Sequence changes in an antibody Fv against universal stress family protein 5

The target is universal stress family protein 5, and the binder is an antibody Fv with one heavy and one light chain.

Target sequence: MYKHILIPIDGSARAYAGLAQGLGLASALGASVTVLTVYSAFRPTSMETVHLEGVHTEYEREATESARSYLSQAAAQADAAGVPCTTEMRESNNPAQTIIDVAMTQGCDLIAMASRGHGGLAAVLLGSQTQKVMAHSTLPVIVYR

Starting antibody sequence: VH: QVQLVQSGAEVKKPGSSVKVSCKASGGSISKHRFSWVRQAPGQGLEWMGWISLLYGKINYAQKFQGRVIITADESSNTAYMELNSLKSEDTAVYYCAKKSLPFDESSNSVHIRGFDIWGQGTMVTVSS VL: DIVLTQTPLSLPVSLGDQASISCRSSQSLLFGKGNNFLHWYLQKPGQSPKLLIYKASNRASGVPDRFSGSGSGTDFTLKISRVEAEDLGVYFCSQDVNGGPITFGAGTKLELK

Here is the predicted structure of the unmutated complex.
């Protein structure tokens, strides 16, 4: 029986739908959750942007403010569901590996995450981060569609 | 910040019922989980149950199962606790309480805390 | 239900003393790495309980730094480095590790000798 579930979120509507499903599962199992958001490190796309110190500072401020908002909303949902919750924020350009690493360090025994659908045709394809987590995780992964 | 204001003290006879109200201000009850906690004179605290309107869930402590009814009314922004078949042992102060969810910049996380928002309490006296 | 056992039940002190209160849980309150779902409250006569420490060691807003919490798993301690008159009252530990049922210790009365 699973006791500690990692639920990654990125602020998208799909991620919050997955969070609601993951919280429903945690509630049914009597499990606790860790909610994780990963934001990208500042990565200049050209040499010109490397020289703009103010752009880097403003990016980091906006990214962390968004992450804080995502985690605050997720914590509110977990509390309303009666699910014990902690939150984590990470800066990384490798979200999939970060998800796996945080799940291991937080003592999670399950990863629960949303899939990404593809427009138009197939709901069977997974988003790139979900595919990478499934490929590299030694923990069980549940994917919500 | 959410504030919780409860209904006034009540004196009841054994076998009757009491319904205590808890009106929230500074936030909607539809987004909050509210707990009821009581304290008999000179005694410790007892959790009675909680309600979450967002998830349509109610959880009762086993001791009170079958005697307590916890409800909420979104239109009045008020939660209620009703305790039936009152006995003298039910003489207590009844509190509503909730948790706040502050973001902690030092840990870069939100910690769901213990109860940091309490109503003022409602004394219910059960006597013949 | 998870049982919380507080010791002592009564703690007579002089102002300026250090005070220490223990809370033991019948089950581990630890989630993951370092997340202990144990909280401490102070209740003064005629008042609602006031949160002092959440998740074992975090001071709530407005709580003086003479209050500290420590412990993990099943054993927890609240310390007051220098007791002041405003610190007198009854201290409760509480747990919410399972999202319910929530339980409380029986209380420790901090009172003058």
């Amino acid at each position: 029986m699973y006791k500690h579930i990692l639920i990654p979120i990125d602020g998208s509507a799909r991620a919050y739908a997955g969070l609601a499903q993951g919280l429903g599962l945690a509630s049914a199992l009597g499990a606790s959750v860790t909610v994780l958001t990963v934001y990208s490190a500042f990565r200049p796309t050209s040499m010109e942007t490397v020289h703009l110190e103010g752009v880097h500072t403003e990016y980091e401020r906006e990214a962390t403010e968004s992450a804080r908002s995502y985690l605050s909303q997720a914590a509110a949902q977990a509390d309303a569901a009666g699910v014990p919750c902690t939150t984590e924020m990470r800066e990384s350009n490798n979200p999939a590996q970060t998800i796996i690493d945080v799940a291991m360090t937080q003592g999670c025994d399950l990863i629960a995450m949303a899939s990404r659908g593809h427009g138009g045709l197939a709901a069977v394809l997974l988003g790139s981060q979900t595919q990478k987590v499934m490929a590299h995780s030694t923990l069980p992964v549940i994917v919500y569609r | 910040q959410v504030q919780l204001v409860q209904s006034g003290a009540e004196v009841k006879k054994p076998g009757s019922s009491v319904k205590v109200s808890c009106k929230a201000s500074g936030g909607s009850i539809s987004k909050h989980r509210f707990s009821w906690v009581r304290q008999a004179p000179g005694q410790g605290l007892e959790w009675m149950g909680w309600i979450s309107l967002l998830y349509g869930k109610i959880n009762y402590a086993q001791k009170f199962q079958g005697r307590v009814i916890i409800t909420a009314d979104e239109s009045s922004n008020t939660a209620y606790m009703e305790l039936n078949s009152l006995k003298s042992e039910d003489t207590a102060v009844y509190y509503c309480a909730k948790k706040s969810l502050p973001f902690d910049e030092s840990s870069n996380s939100v910690h769901i805390r213990g109860f940091d928002i309490w109503g003022q309490g409602t004394m219910v006296t059960v006597s013949s | 239900d998870i049982v919380l056992t507080q010791t002592p039940l009564s703690l007579p002190v002089s102002l300026g003393d250090q005070a220490s209160i223990s809370c033991r849980s019948s089950q581990s309150l630890l989630f993951g790495k370092g997340n202990n779902f144990l909280h401490w409250y102070l209740q003064k006569p005629g008042q609602s309980p006031k949160l002092l420490i959440y998740k074992a060691s975090n001071r709530a807003s407005g709580v003086p730094d003479r209050f500290s919490g420590s412990g993990s798993g099943t054993d927890f301690t609240l310390k007051i480095s220098r007791v002041e008159a405003e610190d007198l009252g009854v201290y409760f530990c509480s747990q919410d590790v399972n999202g319910g049922p929530i339980t409380f210790g029986a209380g420790t009365k901090l009172e003058l000798k």

Residues are numbered sequentially along each chain. Every structure and every outcome below is computed: a prediction model's confidence in the interface stands in for binding, and nothing has been measured in the laboratory.

1. The first design combines two heavy-chain swaps, p.Arg33Gln in CDR-H1 + p.Ser52Ala in CDR-H2. Together they are expected to hurt badly, and the parent sequence stands. In the parent, the Arg33 side chain hydrogen-bonds to the backbone of target Asp79, forms a salt bridge with its acidic group and rests against Gly82, while Ser52 hydrogen-bonds to the backbone of Ala80. The model no longer places either new residue with confidence. Glutamine has no charge and alanine no hydroxyl, so lost polar contacts probably contribute, though the pair cannot be separated.

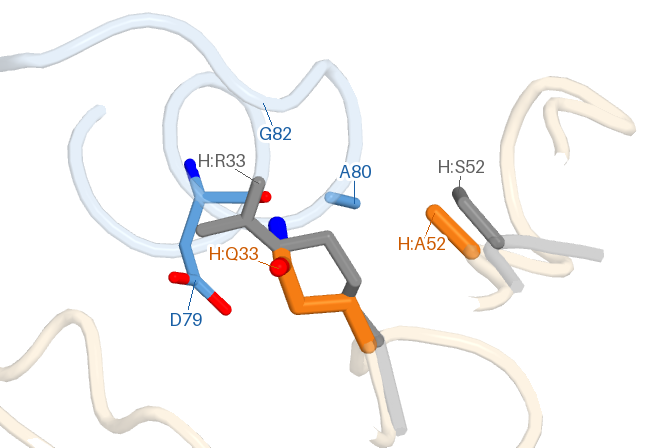
Heavy-chain p.Arg33Gln + p.Ser52Ala, laid onto the earlier design's pose, near target Asp79, Ala80 and Gly82, with the old side chains gray, the new ones orange and the target blue. Each close-up shows one of several predicted models, with close polar atoms joined by dashes; the description keeps to bonds found in a majority of the models.

2. The second design joins heavy-chain p.Tyr55Trp in CDR-H2 + light-chain p.Phe31Lys in CDR-L1. A predicted gain follows, and this becomes the parent sequence. Heavy Tyr55 lies against target Gln77, Ala80 and Ala81; Trp55 keeps the hydrogen bond to the Gln77 backbone and reaches Ala20, Leu23 and Gly24 as well. Light Phe31 touches His4, Ser32, Val33 and Thr86, whereas Lys31 keeps only Ser32 and hydrogen-bonds to the Gly30 backbone. The larger aromatic surface of tryptophan may suit this small, mostly nonpolar patch, but the design does not show which swap matters.

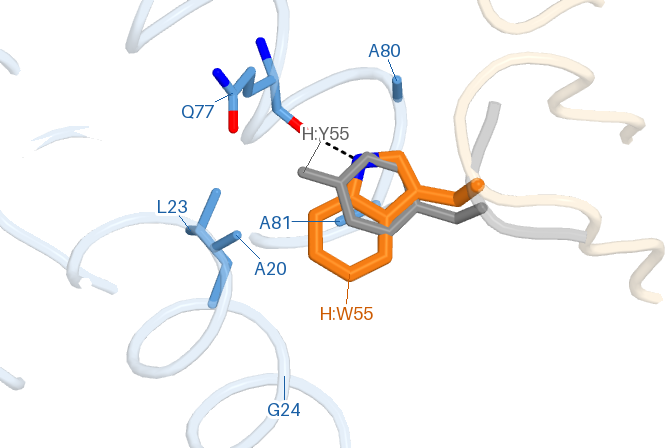
Heavy-chain p.Tyr55Trp near target Ala20, Leu23, Gly24, Gln77, Ala80 and Ala81.

3. The third design carries one light-chain swap, p.Lys33Asn in CDR-L1. The model predicts a large loss, so the swap is dropped. Lys33 sits against target Thr105 and Gln106 and pairs with Gln106 backbone to backbone. Asn33 only grazes Thr86 and Gln106, and light Lys55 elsewhere loses its hydrogen bond to the Cys85 backbone. Asparagine is shorter and uncharged, which may weaken its hold on this edge of the target.

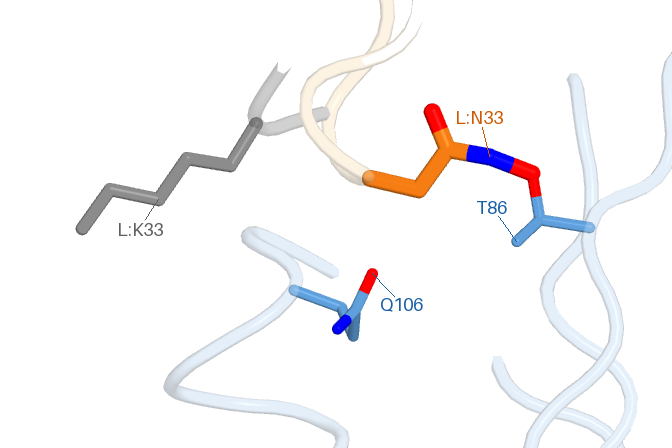
Light-chain p.Lys33Asn near target Thr86 and Gln106, with the old binder laid onto the new pose.

4. The fourth design makes a single heavy-chain swap, p.Trp55Phe in CDR-H2. It is expected to hurt, and Trp55 stays in the parent sequence. Phe55 still lies against target Gln77, Ala80 and Ala81, but it gives up Ala20, Leu23 and Gly24 along with the hydrogen bond to the Gln77 backbone. The likely reason is that phenylalanine is smaller than tryptophan and its side chain cannot form hydrogen bonds of this kind.

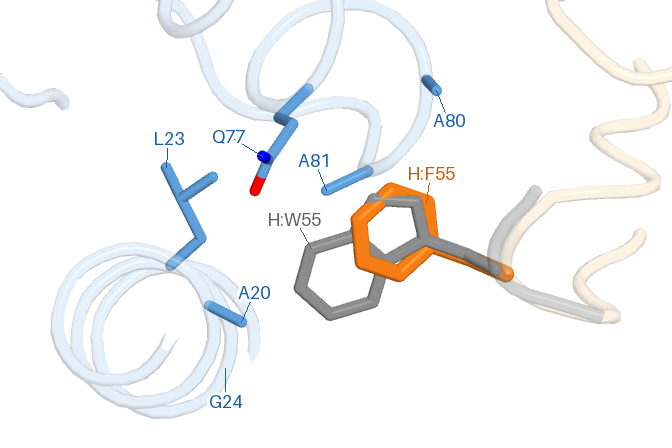
Heavy-chain p.Trp55Phe near target Ala20, Leu23, Gly24, Gln77, Ala80 and Ala81.

5. The fifth design pairs heavy-chain p.Leu101Ala in CDR-H3 + light-chain p.Asn98Ser in CDR-L3. The result is a predicted loss, and neither swap is kept. Leu101 covers target Ala76 and Asp79; Ala101 merely brushes Ser72 and Ala75. Light residue 98 has only slight contact before and after. Heavy Val110 also comes away from Ala75, and heavy Ile112 from Cys85. Cutting leucine back to alanine removes nonpolar surface, a plausible cause, but one this pair cannot prove.

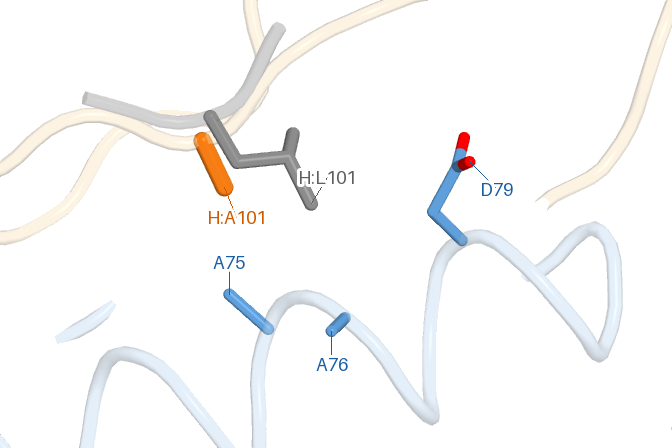
Heavy-chain p.Leu101Ala near target Ala75, Ala76 and Asp79.

6. The sixth design tests light-chain p.Asn98Tyr in CDR-L3 alone. It, too, is expected to hurt, and the parent sequence is unchanged. Asn98 lies at the margin, lightly touching target Gly30, Gly82 and Pro84, and Tyr98 touches the same three no more firmly. The one recorded difference is elsewhere: light Lys31 loses its hydrogen bond to the Gly30 backbone. The contacts at position 98 itself do not explain the loss; the bulk of tyrosine may disturb its surroundings.

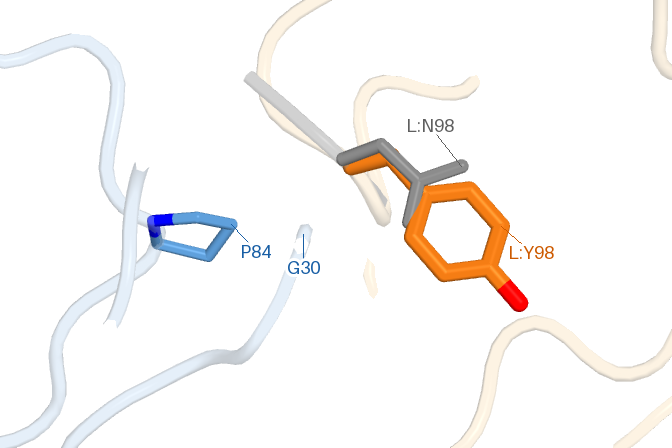
Light-chain p.Asn98Tyr near target Gly30 and Pro84.

7. The seventh design carries heavy-chain p.Ile112Met, near the end of CDR-H3. This swap is expected to help, and Met112 joins the parent sequence. Ile112 meets only target Cys85, while Met112 extends across Ala78, Asp79, Pro84 and Cys85. The gain comes despite the loss of the hydrogen bond from light Lys55 to the Cys85 backbone. Methionine's longer, more flexible nonpolar side chain probably lets it cover more of the target here.

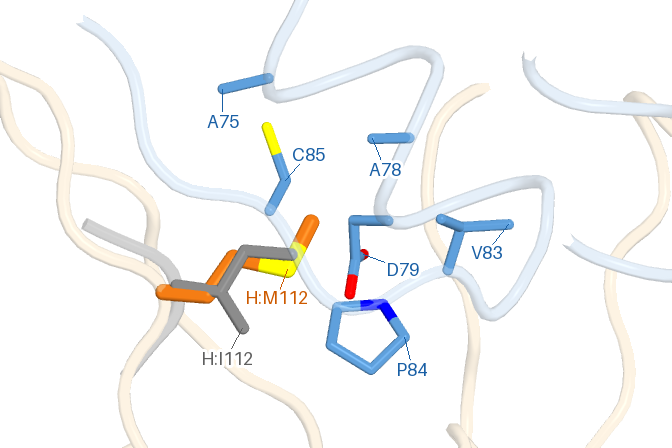
Heavy-chain p.Ile112Met near target Ala75, Ala78, Asp79, Val83, Pro84 and Cys85.

8. The eighth design places p.Ser52Val in heavy-chain CDR-H2. A large predicted loss results, and Ser52 is retained. The serine side chain hydrogen-bonds to the backbone of target Ala80; with valine, the model offers no placement that can be trusted. Valine is somewhat larger and has no hydroxyl, so it cannot replace that bond, which is the simplest reading of the loss.

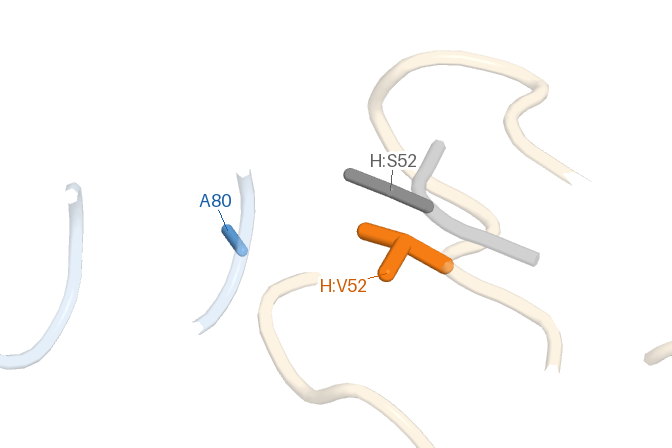
Heavy-chain p.Ser52Val near target Ala80.

9. The ninth design returns to light-chain p.Lys33Asn, now in a parent sequence that includes heavy Met112. This time the prediction is essentially level, and the parent keeps Lys33. Asn33 preserves the backbone pairing with target Gln106, stays against that residue and adds a side-chain hydrogen bond to the Thr105 backbone, while contact with Gly107 disappears. The new polar contact may offset what lysine provided. Why the same swap fares so differently in the third design is not clear from the contacts.

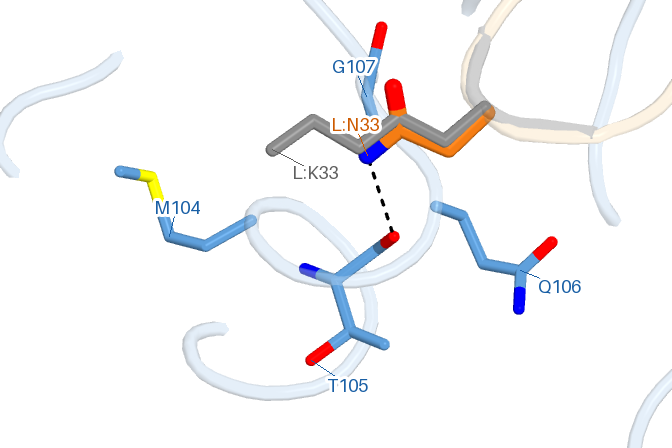
Light-chain p.Lys33Asn near target Met104, Thr105, Gln106 and Gly107.

10. The tenth design tries p.Lys33Thr at the same light-chain position. The predicted change is again negligible, and the parent sequence remains in place. Thr33 holds the backbone pairing with target Gln106 and hydrogen-bonds through its side chain to the backbones of Thr105 and Gly107. Elsewhere, heavy Glu105 gains contact with Arg68. A short polar side chain appears able to stand in for lysine here, at least in this parent.

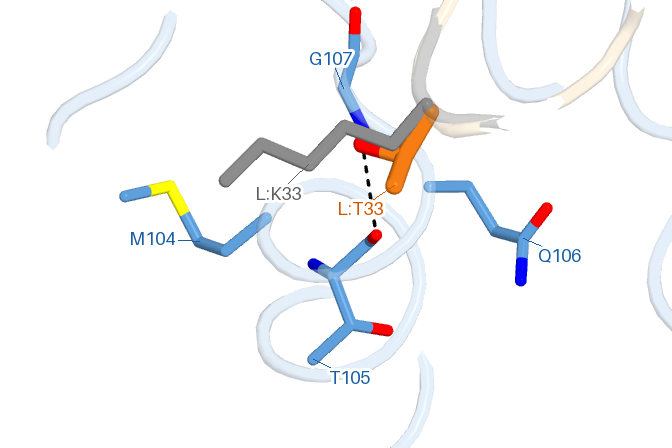
Light-chain p.Lys33Thr near target Met104, Thr105, Gln106 and Gly107.

11. The eleventh design holds one heavy-chain swap, p.Arg33His in CDR-H1. It is expected to hurt severely, and Arg33 is kept. His33 still hydrogen-bonds to target Asp79, through both its backbone and its side chain, and touches Ala80. What goes is the salt bridge to Asp79 and the contact with Gly82; heavy Trp55 also parts from Gly24. Histidine is shorter than arginine and usually carries much less positive charge, so it is probably a poorer partner for an aspartate.

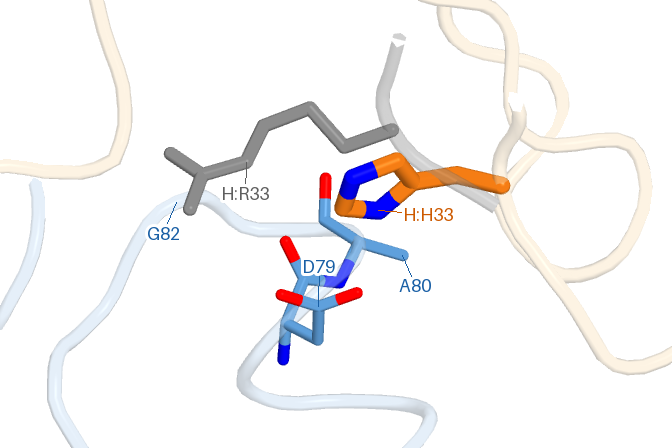
Heavy-chain p.Arg33His near target Asp79, Ala80 and Gly82.

12. The twelfth design combines two CDR-H3 swaps in the heavy chain, p.Leu101Lys + p.Val110Ile. The pair brings a large predicted loss and is set aside. Leu101 rests on target Ala76 and Asp79, but Lys101 finds no lasting partner. Ile110 keeps its backbone bonding to Thr87 and touches Leu71, though not Ala75. Heavy Lys99 gains a salt bridge with Asp79, while heavy Phe103 leaves Arg68 and Met89 and heavy Glu105 loses its salt bridge with Arg68. A charged lysine probably suits leucine's nonpolar role poorly, but the two swaps are not separated.

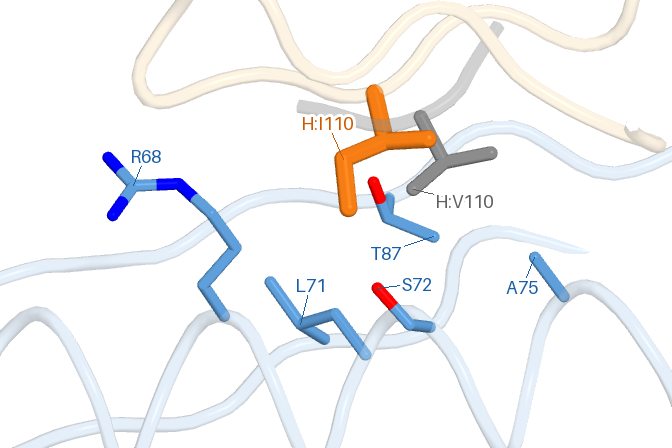
Heavy-chain p.Val110Ile near target Arg68, Leu71, Ser72, Ala75 and Thr87.

13. The thirteenth design introduces p.Ser52Tyr in heavy-chain CDR-H2. The model again forecasts a large loss, and serine stays. The parent's hydrogen bond to the backbone of target Ala80 cannot be relied on here, because Tyr52 has no confident placement. Tyrosine does have a hydroxyl, so polarity alone is evidently not enough; its much greater size is the likely difficulty.

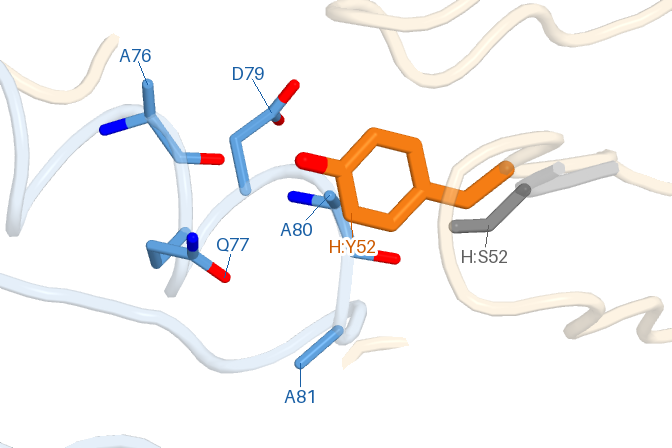
Heavy-chain p.Ser52Tyr, laid onto the earlier design's pose, near target Ala76, Gln77, Asp79, Ala80 and Ala81.

14. The fourteenth design swaps light-chain CDR-L3 residue 98 to glycine, p.Asn98Gly. It is predicted to perform about as well as the parent sequence, which is not replaced. Asn98 has faint contact with target Gly30, Gly82 and Pro84, and Gly98 retains only a trace at Pro84. Heavy Trp50 also loses its contact with Gly82. Removing the side chain costs little, probably because it contributes little.

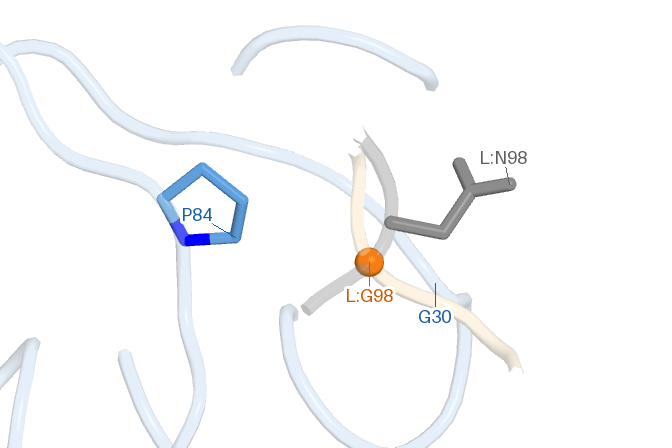
Light-chain p.Asn98Gly near target Gly30 and Pro84.

15. The fifteenth design brings together heavy-chain p.Phe103Leu in CDR-H3 + light-chain p.Gly32Ser + p.Phe37Tyr, both in CDR-L1. The combination is expected to hurt badly and goes no further. Phe103 lies against target Arg68 and Met89, whereas Leu103 just reaches Ser72. Light Ser32 gains a hydrogen bond to Thr86, and light Tyr37 gains one to the Cys85 backbone while staying on Pro84. Heavy Glu105 loses its salt bridge with Arg68. The smaller, non-aromatic leucine may be to blame, but no single swap is isolated.

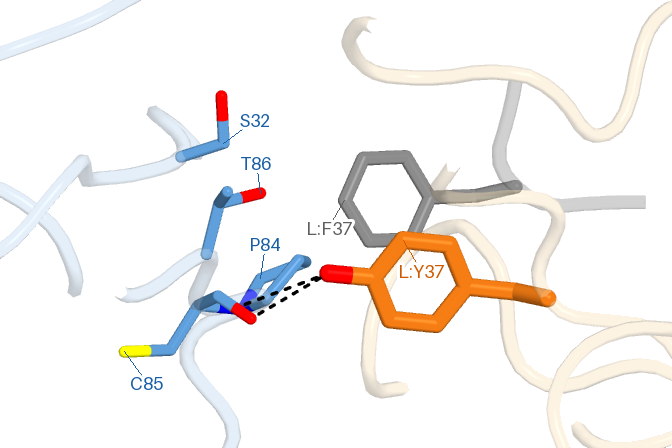
Light-chain p.Phe37Tyr near target Ser32, Pro84, Cys85 and Thr86.

16. The sixteenth design unites heavy-chain p.Leu54Trp in CDR-H2 + p.Arg113Leu in CDR-H3 + light-chain p.Asn98Arg in CDR-L3. The set yields a predicted gain and becomes the parent sequence. Leu54 meets only target Ala80; Trp54 spreads over Ala76, Gln77 and Ala80. Heavy residue 113 has no steady contact with either side chain, and light Arg98 touches its surroundings as faintly as Asn98. Heavy Trp55 adds Gln77. Tryptophan's larger surface is the likeliest source of the gain, though the other swaps are not excluded.

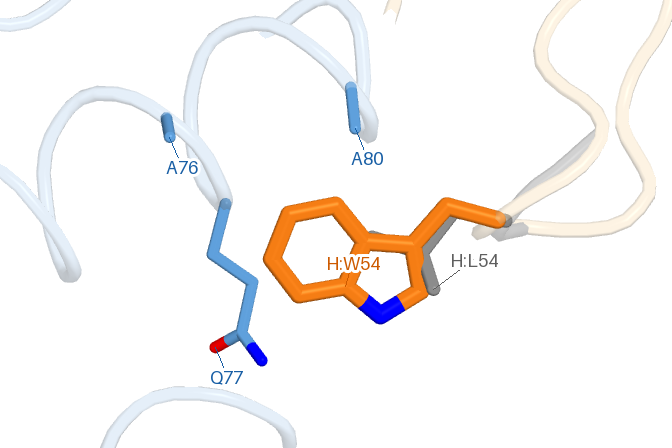
Heavy-chain p.Leu54Trp near target Ala76, Gln77 and Ala80.

17. The seventeenth design joins heavy-chain p.Asn108Asp in CDR-H3 + light-chain p.Lys31Arg + p.Gly32Tyr in CDR-L1. A large loss is predicted, and the parent sequence is retained. Asp108 stays against target Met89, and Arg31 repeats lysine's contacts with Gly30 and Ser32. Tyr32 even gains His4 and Thr86. Against this, heavy Trp54 parts from Ala76, heavy Trp55 from Gln77 and heavy Ser52 from close contact with Ala80. Bulky Tyr32 may shift the binder slightly, but the contacts do not settle the cause.

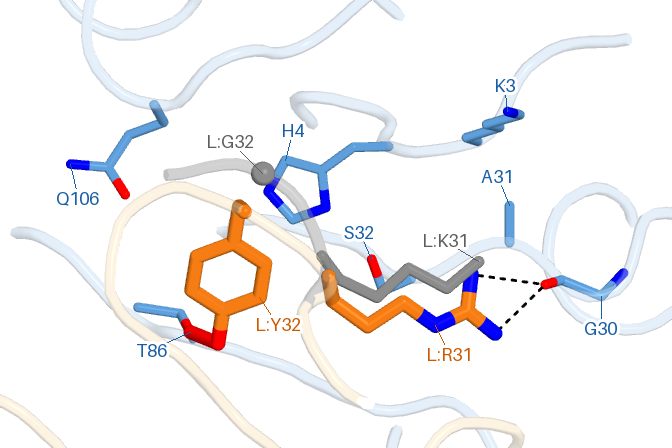
Light-chain p.Lys31Arg + p.Gly32Tyr near target Lys3, His4, Gly30, Ala31, Ser32, Thr86 and Gln106.

The best design overall is the sixteenth, with a large predicted gain over the starting antibody. It carries heavy Trp54, Trp55, Met112 and Leu113 with light Lys31 and Arg98.

Final antibody sequence: VH: QVQLVQSGAEVKKPGSSVKVSCKASGGSISKHRFSWVRQAPGQGLEWMGWISLWWGKINYAQKFQGRVIITADESSNTAYMELNSLKSEDTAVYYCAKKSLPFDESSNSVHMLGFDIWGQGTMVTVSS VL: DIVLTQTPLSLPVSLGDQASISCRSSQSLLKGKGNNFLHWYLQKPGQSPKLLIYKASNRASGVPDRFSGSGSGTDFTLKISRVEAEDLGVYFCSQDVRGGPITFGAGTKLELK

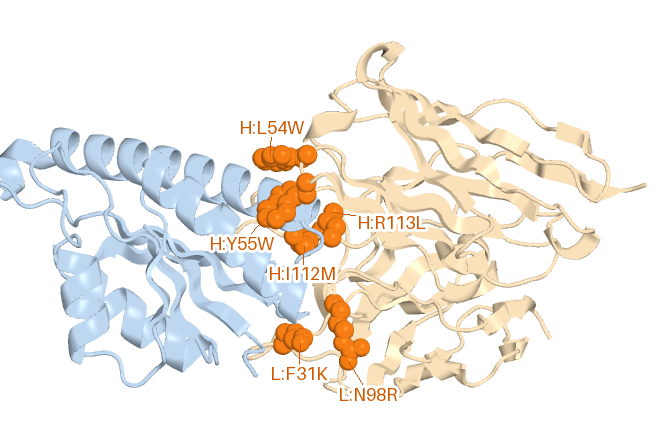
The whole final complex, target pale blue and binder pale orange, with the side chains that differ from the start as orange spheres.

For this target, the predictions favor a heavy chain that does most of the work. Position 33 calls for arginine to answer Asp79: histidine alone fares far worse, as does glutamine when paired with a change at 52. Position 52 wants a side chain both small and polar, since valine and tyrosine each fail badly there. Beside it, a broad aromatic residue suits the helical patch around Ala76 to Ala81. Tryptophan clearly outranks phenylalanine at 55, and it looks favorable at 54, though it was tested there only in company.

In CDR-H3, a long, flexible nonpolar residue is favored at 112. Leucine at 101 and phenylalanine at 103 also look worth keeping, but their replacements were always tested with other swaps. The light chain offers more freedom, with limits. Position 33 accepts asparagine or threonine in the later parent, yet asparagine is costly in the earlier one. Position 98 tolerates glycine but not tyrosine, and its arginine is unproven on its own. Glycine at 32 is best left alone until its swaps are tested singly. Above all, the predictions advise against giving up the charge at 33 or adding bulk at 52.